# Fitting a minibinder to a Pseudomonas DUF3077 protein

A methionine lies on the helical surface of this target, a DUF3077 domain-containing protein from Pseudomonas, and the third helix of an 87-residue minibinder rests across it. Nothing here is measured: every structure and outcome is a computed prediction.

Target: MHPKNNTTASSAQESVLASLLVTRVSEFSPVSGGSLFAVVEGISCGDAMNVASASLSSAEALLGDLVADGDSVHQAYAIRALVREAKALIDSSVVSVELAEGAR

Starting binder: MSEELRKRTEEFIKEYKEERAKNPGPPSEPLSPKHSFKGFIKLLDELFEELDKLGYEPNPEFIETAEDIIEVLKLYLEAARDRLAAL

Co-folded model of the target and the binder:
């Protein structure tokens, strides 16, 4: 004989939240034919946010170096790429968090 | 920096500072589309195009504003992480 209601309801709630707390497609770097890059769907929102945090920290470090460098074109490009990536990762996750909050 | 890009950069920085003055607390999300991170990303794209063409070095005021905007992005991210953790 197995326990019924509380275990099953708790497991069902966890399954619903897990299925909602994944990334949505988030496109970036648009060109005339569409976007060059996208965050793929279905990745843990927590993981996506951890990567976004790392990307923003890297961009901040590169900005600190940019002031002292007279040949800064490559650093400026890298900063732009990191900020765009972080923004897309955040956007890919926030909608899912909002949906999960409403489903709770 | 071309004169047009410098002028647009100065206008963006001014608008950003005015928006932050109106909303002095931690950022709440979603941010206003007019004064959101989209505007900053667009400005960075334009600056990179000018750097590529002209060999321009970004001025110190742009760098300070970019650091401010990244810090605001980090606060927005931390708010989203807090919401996730509360589930």
């Amino acid at each position: 004989m197995h326990p019924k209601n509380n275990t099953t309801a708790s497991s069902a709630q966890e399954s619903v939240l897990a299925s909602l707390l994944v990334t949505r497609v988030s496109e970036f770097s648009p060109v005339s034919g569409g976007s060059l890059f996208a965050v793929v769907e279905g990745i843990s929102c927590g993981d996506a946010m951890n990567v976004a945090s790392a990307s923003l920290s890297s961009a901040e470090a590169l900005l600190g170096d940019l002031v002292a460098d007279g040949d800064s074109v490559h650093q400026a490009y890298a900063i732009r790429a990191l900020v765009r990536e972080a923004k897309a990762l955040i956007d890919s996750s926030v909608v899912s968090v909002e949906l999960a909050e409403g489903a709770r | 920096m071309s004169e047009e890009l410098r002028k647009r950069t100065e206008e963006f920085i001014k608008e950003y500072k005015e928006e932050r003055a109106k909303n002095p607390g931690p950022p709440s999300e979603p941010l206003s589309p007019k004064h959101s991170f989209k505007g900053f990303i667009k400005l960075l794209d334009e600056l990179f195009e000018e750097l590529d063409k002209l060999g321009y070095e970004p001025n110190p005021e742009f760098i300070e504003t970019a650091e401010d905007i990244i810090e605001v992005l980090k606060l927005y991210l931390e708010a989203a992480r807090d919401r996730l953790a509360a589930l």

Each trial mutates the template, meaning the best binder so far, and is judged against it.

## Helix 2 and the flanks of helix 3

What would you expect from I41V+L87M, where binder I41 touches target K87 and binder L87 rests on target L21, A100, E101 and R104? Expect roughly unchanged binding. Both replacements keep the same partners, probably because both remain hydrophobic.

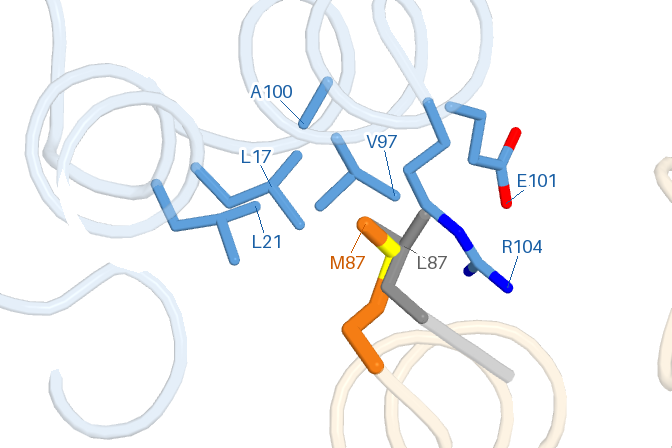
L87M near target L21, A100, E101 and R104, with the old side chain gray, the new one orange and target residues blue. These views use one predicted model apiece and draw its polar contacts as dashes; some don't hold up in repeat predictions, and the text doesn't count them.

Binder D45 forms a salt bridge with target R84, and binder A66 touches target L63. Does D45G+A66I reduce predicted affinity? No, it stays level. G45 hydrogen-bonds to target R80 through backbone, I66 keeps its predecessor's contact, and binder Y76 gains a hydrogen bond to target D91. The bridge seems replaceable.

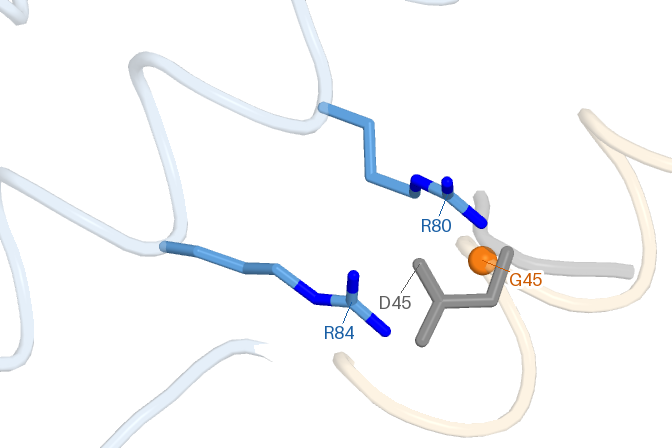
D45G near target R80 and R84.

Binder T65 has no lasting contact, while binder E71 lies near the similarly charged target E60. Could you check whether T65I+E71D makes a stronger predicted partner? No, an equivalent one. I65 stays off the target, and the shorter D71 leaves the two acids close.

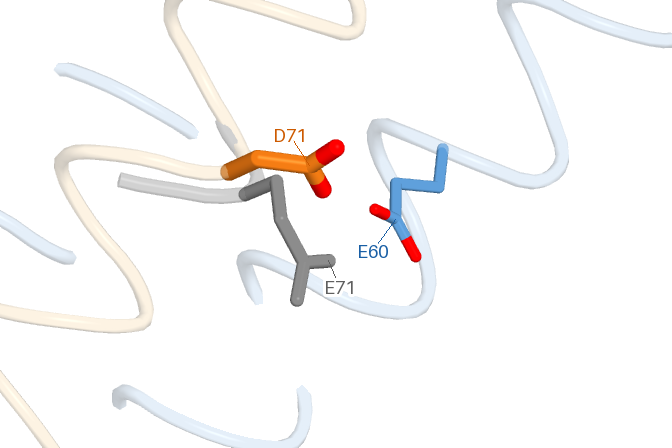
E71D near target E60.

## The C-terminal half of helix 3

Binder R83 pairs with target E98 and E101, and binder L84 nestles against target L21, C45 and V97. Can you tell whether R83I+L84T improves predicted affinity? No, it drops. I83 touches target V97 and E101 but cannot form salt bridges, and T84 trades target C45 for M49. Binder I70 and A80 each lose a contact. Lost charge pairing, reduced hydrophobic bulk or both could be responsible.

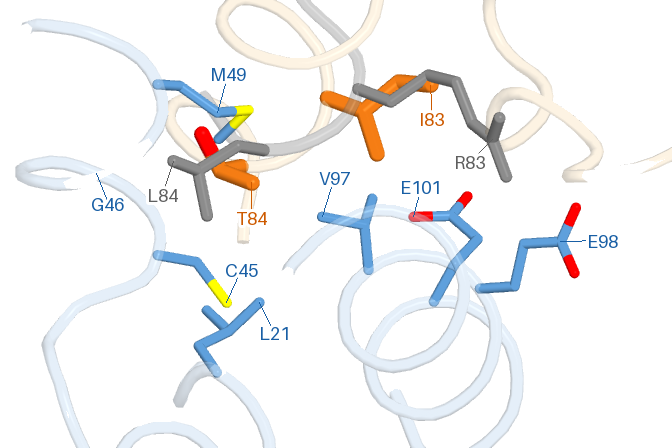
R83I+L84T near target L21, M49, V97, E98 and E101.

Binder K74 touches target L56 and pairs with E60, while binder R81 lies on target M49 and hydrogen-bonds to N50. How does K74A+R81E affect computed affinity? Not discernibly. A74 only grazes target L56, and E81 keeps only M49. Binder E71 no longer crowds target E60, which may offset the lost polar bonds.

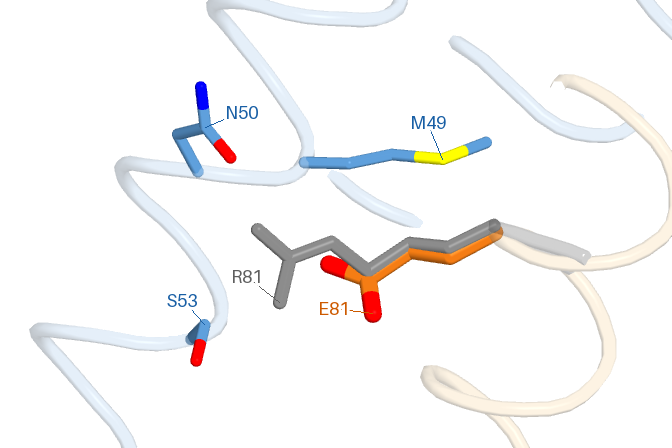
R81E near target M49, N50 and S53.

Would A80E+R81L, replacing two binder residues that lean on target M49, be predicted to bind better or worse? About the same. The binder shifts, with E80 brushing target M49 and V97, and L81 lying on G46 and M49. Binder K74 gains a hydrogen bond to target S57, while binder D45 loses its bridge. Gains and losses apparently balance.

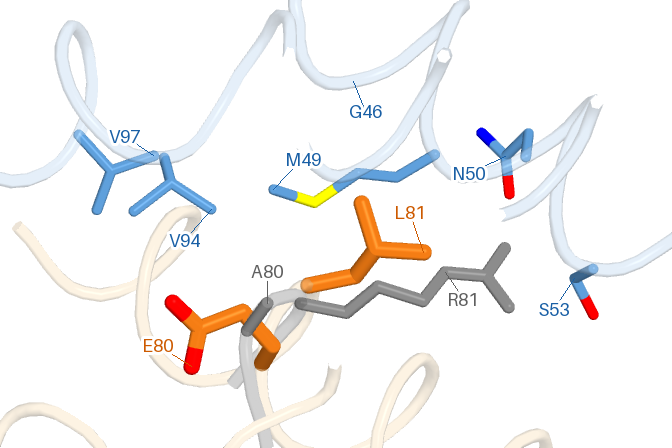
A80E+R81L near target G46, M49, N50 and V97.

## Helix 2 and the binder's tail

What would you expect from D45Q+F48Y, given binder D45's bridge to target R84 and binder F48's seat on target A76, I79 and R80? Expect similar binding. Q45 hydrogen-bonds to target R80, and Y48 moves onto target V73 and Y77. This region seems to accept alternative arrangements.

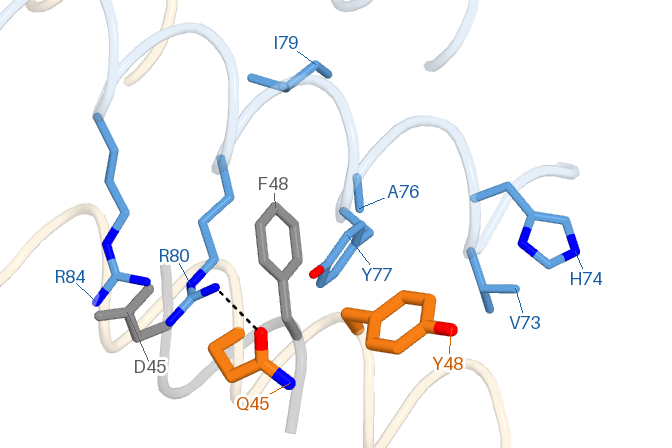
D45Q+F48Y near target V73, Y77, R80 and R84.

Binder L84 and L87 both touch target L21. Does L84Y+L87F reduce predicted affinity? No, it leaves it as is. Y84 adds target G46 and M49, and F87 adds L17, although binder A80 loses target M49. There appears to be room for rings, but no net reward.

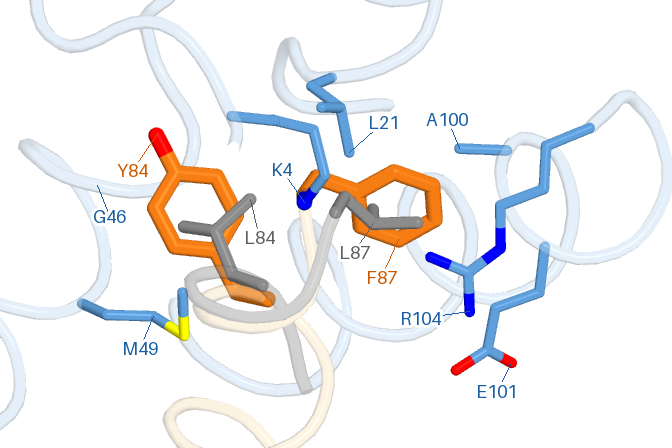
L84Y+L87F near target L21, G46, M49, A100 and E101.

Binder R83 bridges to target E98 and E101, and binder A86 has a backbone hydrogen bond to target R104. Does R83A+A86P make a stronger predicted partner? No, a weaker one. Neither new residue holds a steady contact, and binder L87 loses target A100 and E101. This second setback without R83 suggests its charge matters, though proline may also distort the helix end.

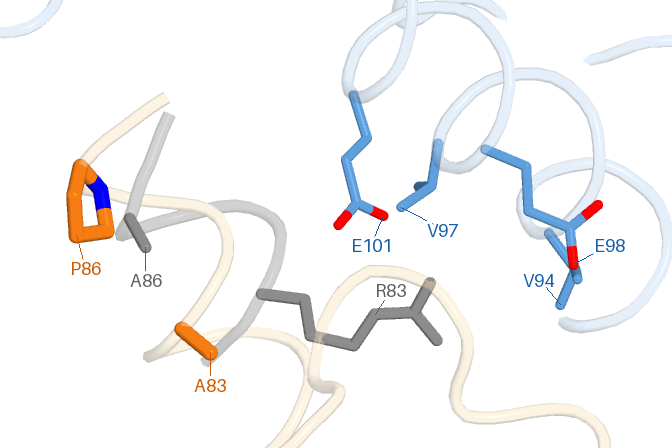
R83A+A86P near target V97, E98 and E101.

Binder L73 rests on target L56, and binder L84 on target L21, C45 and V97. Does L73R+L84E improve predicted affinity? No, it falls sharply. The binder has no reliable placement, so new contacts cannot be read. Putting charges against two hydrophobic patches is the likely cost, but their shares cannot be separated.

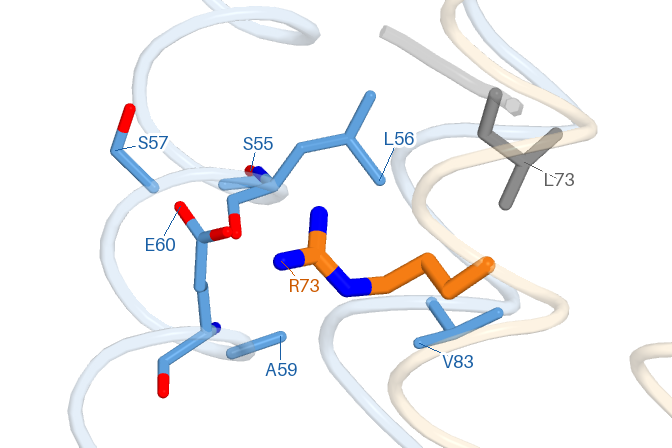
L73R near target L56, A59, E60 and V83, with the variant laid onto the template's pose.

How does A86V+L87V affect computed affinity, given that both original residues contact target R104? It has no clear effect. V86 retains the hydrogen bond, which needs only backbone. The shorter V87 keeps target A100 and E101 but loses L21 and R104, suggesting a forgiving tail.

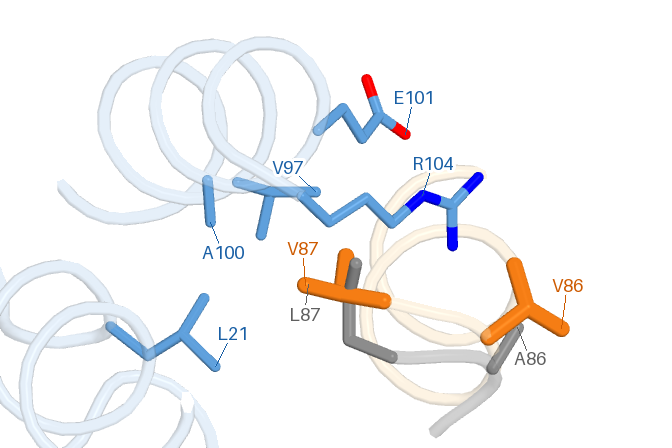
A86V+L87V near target L21, A100, E101 and R104.

## The loop before helix 3

Binder E57 just brushes target S72, and binder P60 has no stable contact. Would E57V+P60D be predicted to bind better or worse? Neither. V57 and D60 are similarly uninvolved, probably too peripheral to matter.

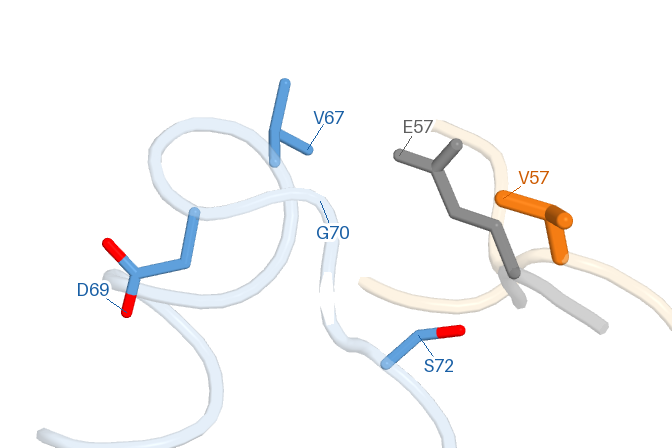
E57V near target G70 and S72.

What would you expect from E57Y+L87I, changing that same loop residue and the leucine beside target L21? Expect little change in binding. Y57 reaches target G70 and hydrogen-bonds to D71, while I87 gains target L17 and V97 but loses R104. Extra contacts at the edges seem to count for little.

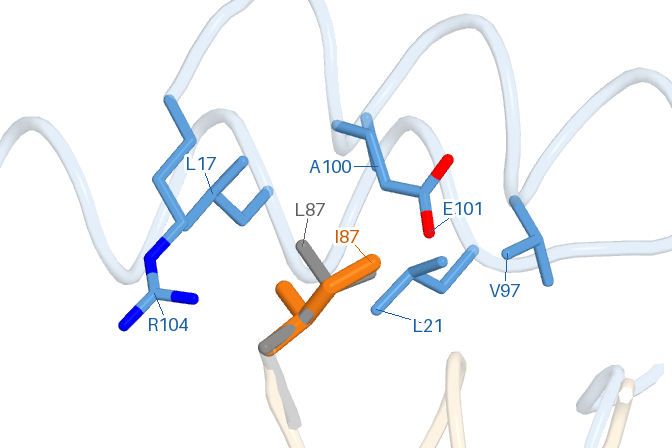
L87I near target L17, L21, V97, A100 and E101.

## The middle of helix 3 and neighboring helix 2

Binder K74 lies on target L56 and pairs with E60, and binder A86 bonds to target R104. Does K74E+A86V reduce predicted affinity? No, it raises it, and this variant becomes the template. E74 still touches target L56 but now sits near the like charge of E60, while V86 keeps the backbone bond. Binder L73 gains target K87, binder Y76 hydrogen-bonds to target D91, and binder E71 no longer crowds target E60. The mutated residues' own contacts do not explain the gain, which may reflect better seating overall.

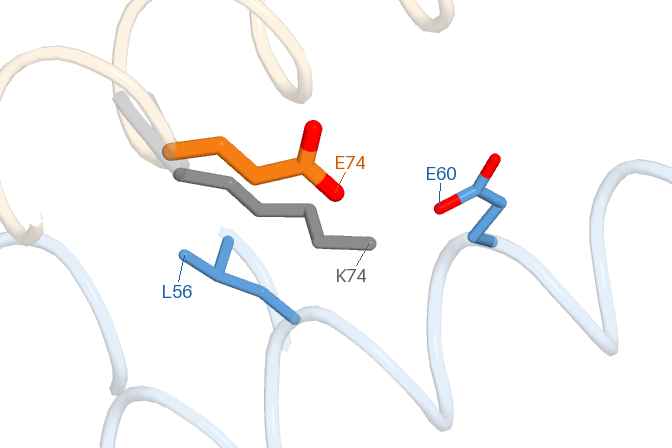
K74E near target L56 and E60.

Binder P27 has no persistent contact, and binder L73 now touches target L56, V83 and K87. Does P27Q+L73Y make a stronger predicted partner? Yes, and both mutations carry forward. Q27 stays off the target, while Y73 trades target V83 for I90. Binder F37 reaches target V97, and binder L51 and G55 form backbone hydrogen bonds with target R80. Closer engagement of helix 2 may explain the gain, but neither mutation can be credited alone.

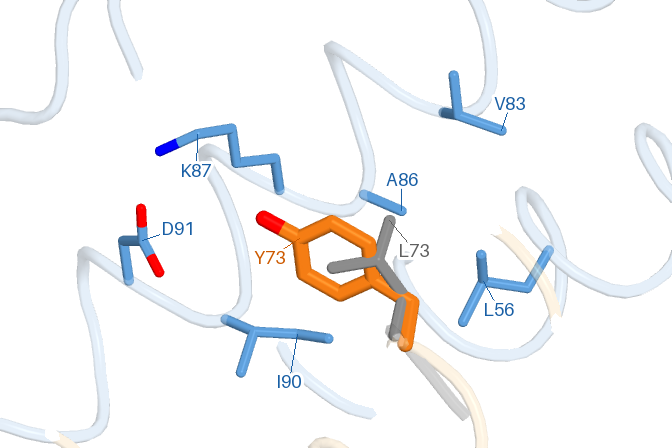
L73Y near target L56, V83, K87 and I90.

Binder F48 now lies on target V83, R84 and K87, and binder Y73 on target L56, K87 and I90. Does F48Q+Y73L improve predicted affinity? Yes, and this becomes the template. Q48 only skims the ring's former partners, the restored L73 regains target V83, and binder L44 meets target K87. Two large rings may have crowded this area, and tyrosine is evidently not needed to sustain the improvement.

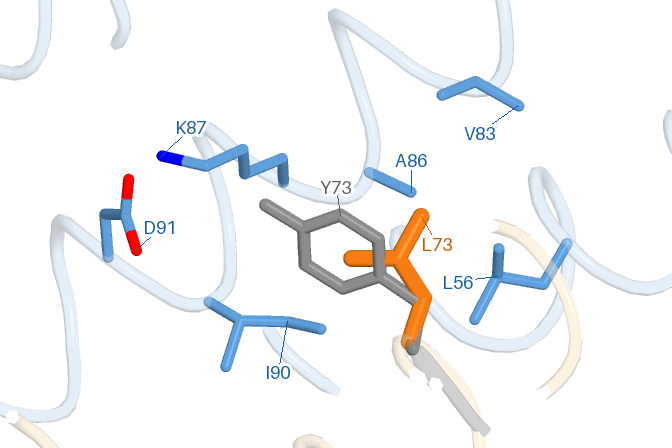
Y73L near target L56, V83, K87 and I90.

Binder Y76 covers target I90 and V94 and hydrogen-bonds to D91, while binder L87 retains its original partners. How does Y76Q+L87I affect computed affinity? Not noticeably, so the template stays. Q76 keeps only target I90, and binder D52 loses a bridge to target R80. I87 again reaches target L17 and V97, perhaps compensating.

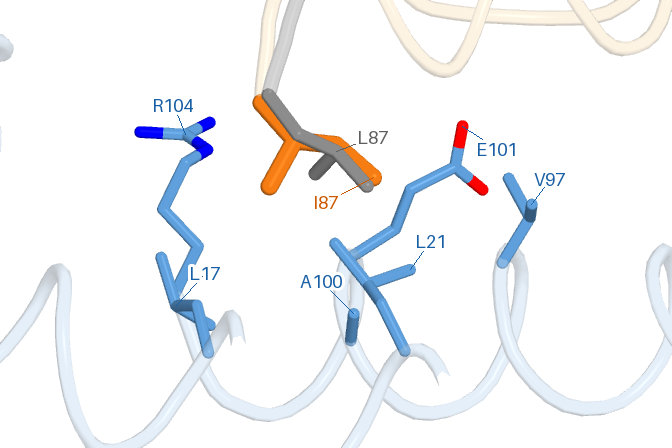
L87I near target L17, L21, V97, A100 and E101.

## What the target wants

The best design carries P27Q+F48Q+K74E+A86V. It is predicted to bind far better than the start, with a confidently modelled interface.

Final binder: MSEELRKRTEEFIKEYKEERAKNPGPQSEPLSPKHSFKGFIKLLDELQEELDKLGYEPNPEFIETAEDIIEVLELYLEAARDRLAVL

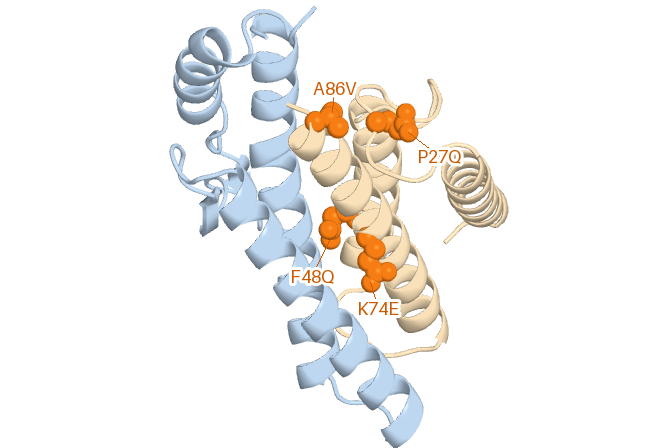
The final complex, with the target pale blue, the binder pale orange and side chains that differ from the start as orange spheres.

The predictions favor a hydrophobic stripe along binder helix 3. Its I63, A66, I70, L73, L77, A80 and L84 cover a surface running from target V67 and L63 through L56, V83 and I90 to M49 and L21. Binder positions 73 and 84 accept leucine or tyrosine, whereas charging both is the costliest change tried.

They also favor keeping binder R83 opposite target E101, although it is never mutated alone. Avoid removing it, and be wary of threonine at binder position 84 or proline at 86, which accompany those losses.

On helix 2, the favored design sets acidic D45 and D52 against target K87, R80 and R84, with hydrophobic F37 on target V94 and V97 and glutamine at binder position 48. Binder position 87 accepts varied hydrophobic side chains, and position 74 need not pair with target E60. Predicted gains come with changed contacts across the interface, while added contacts at its edges bring no clear benefit.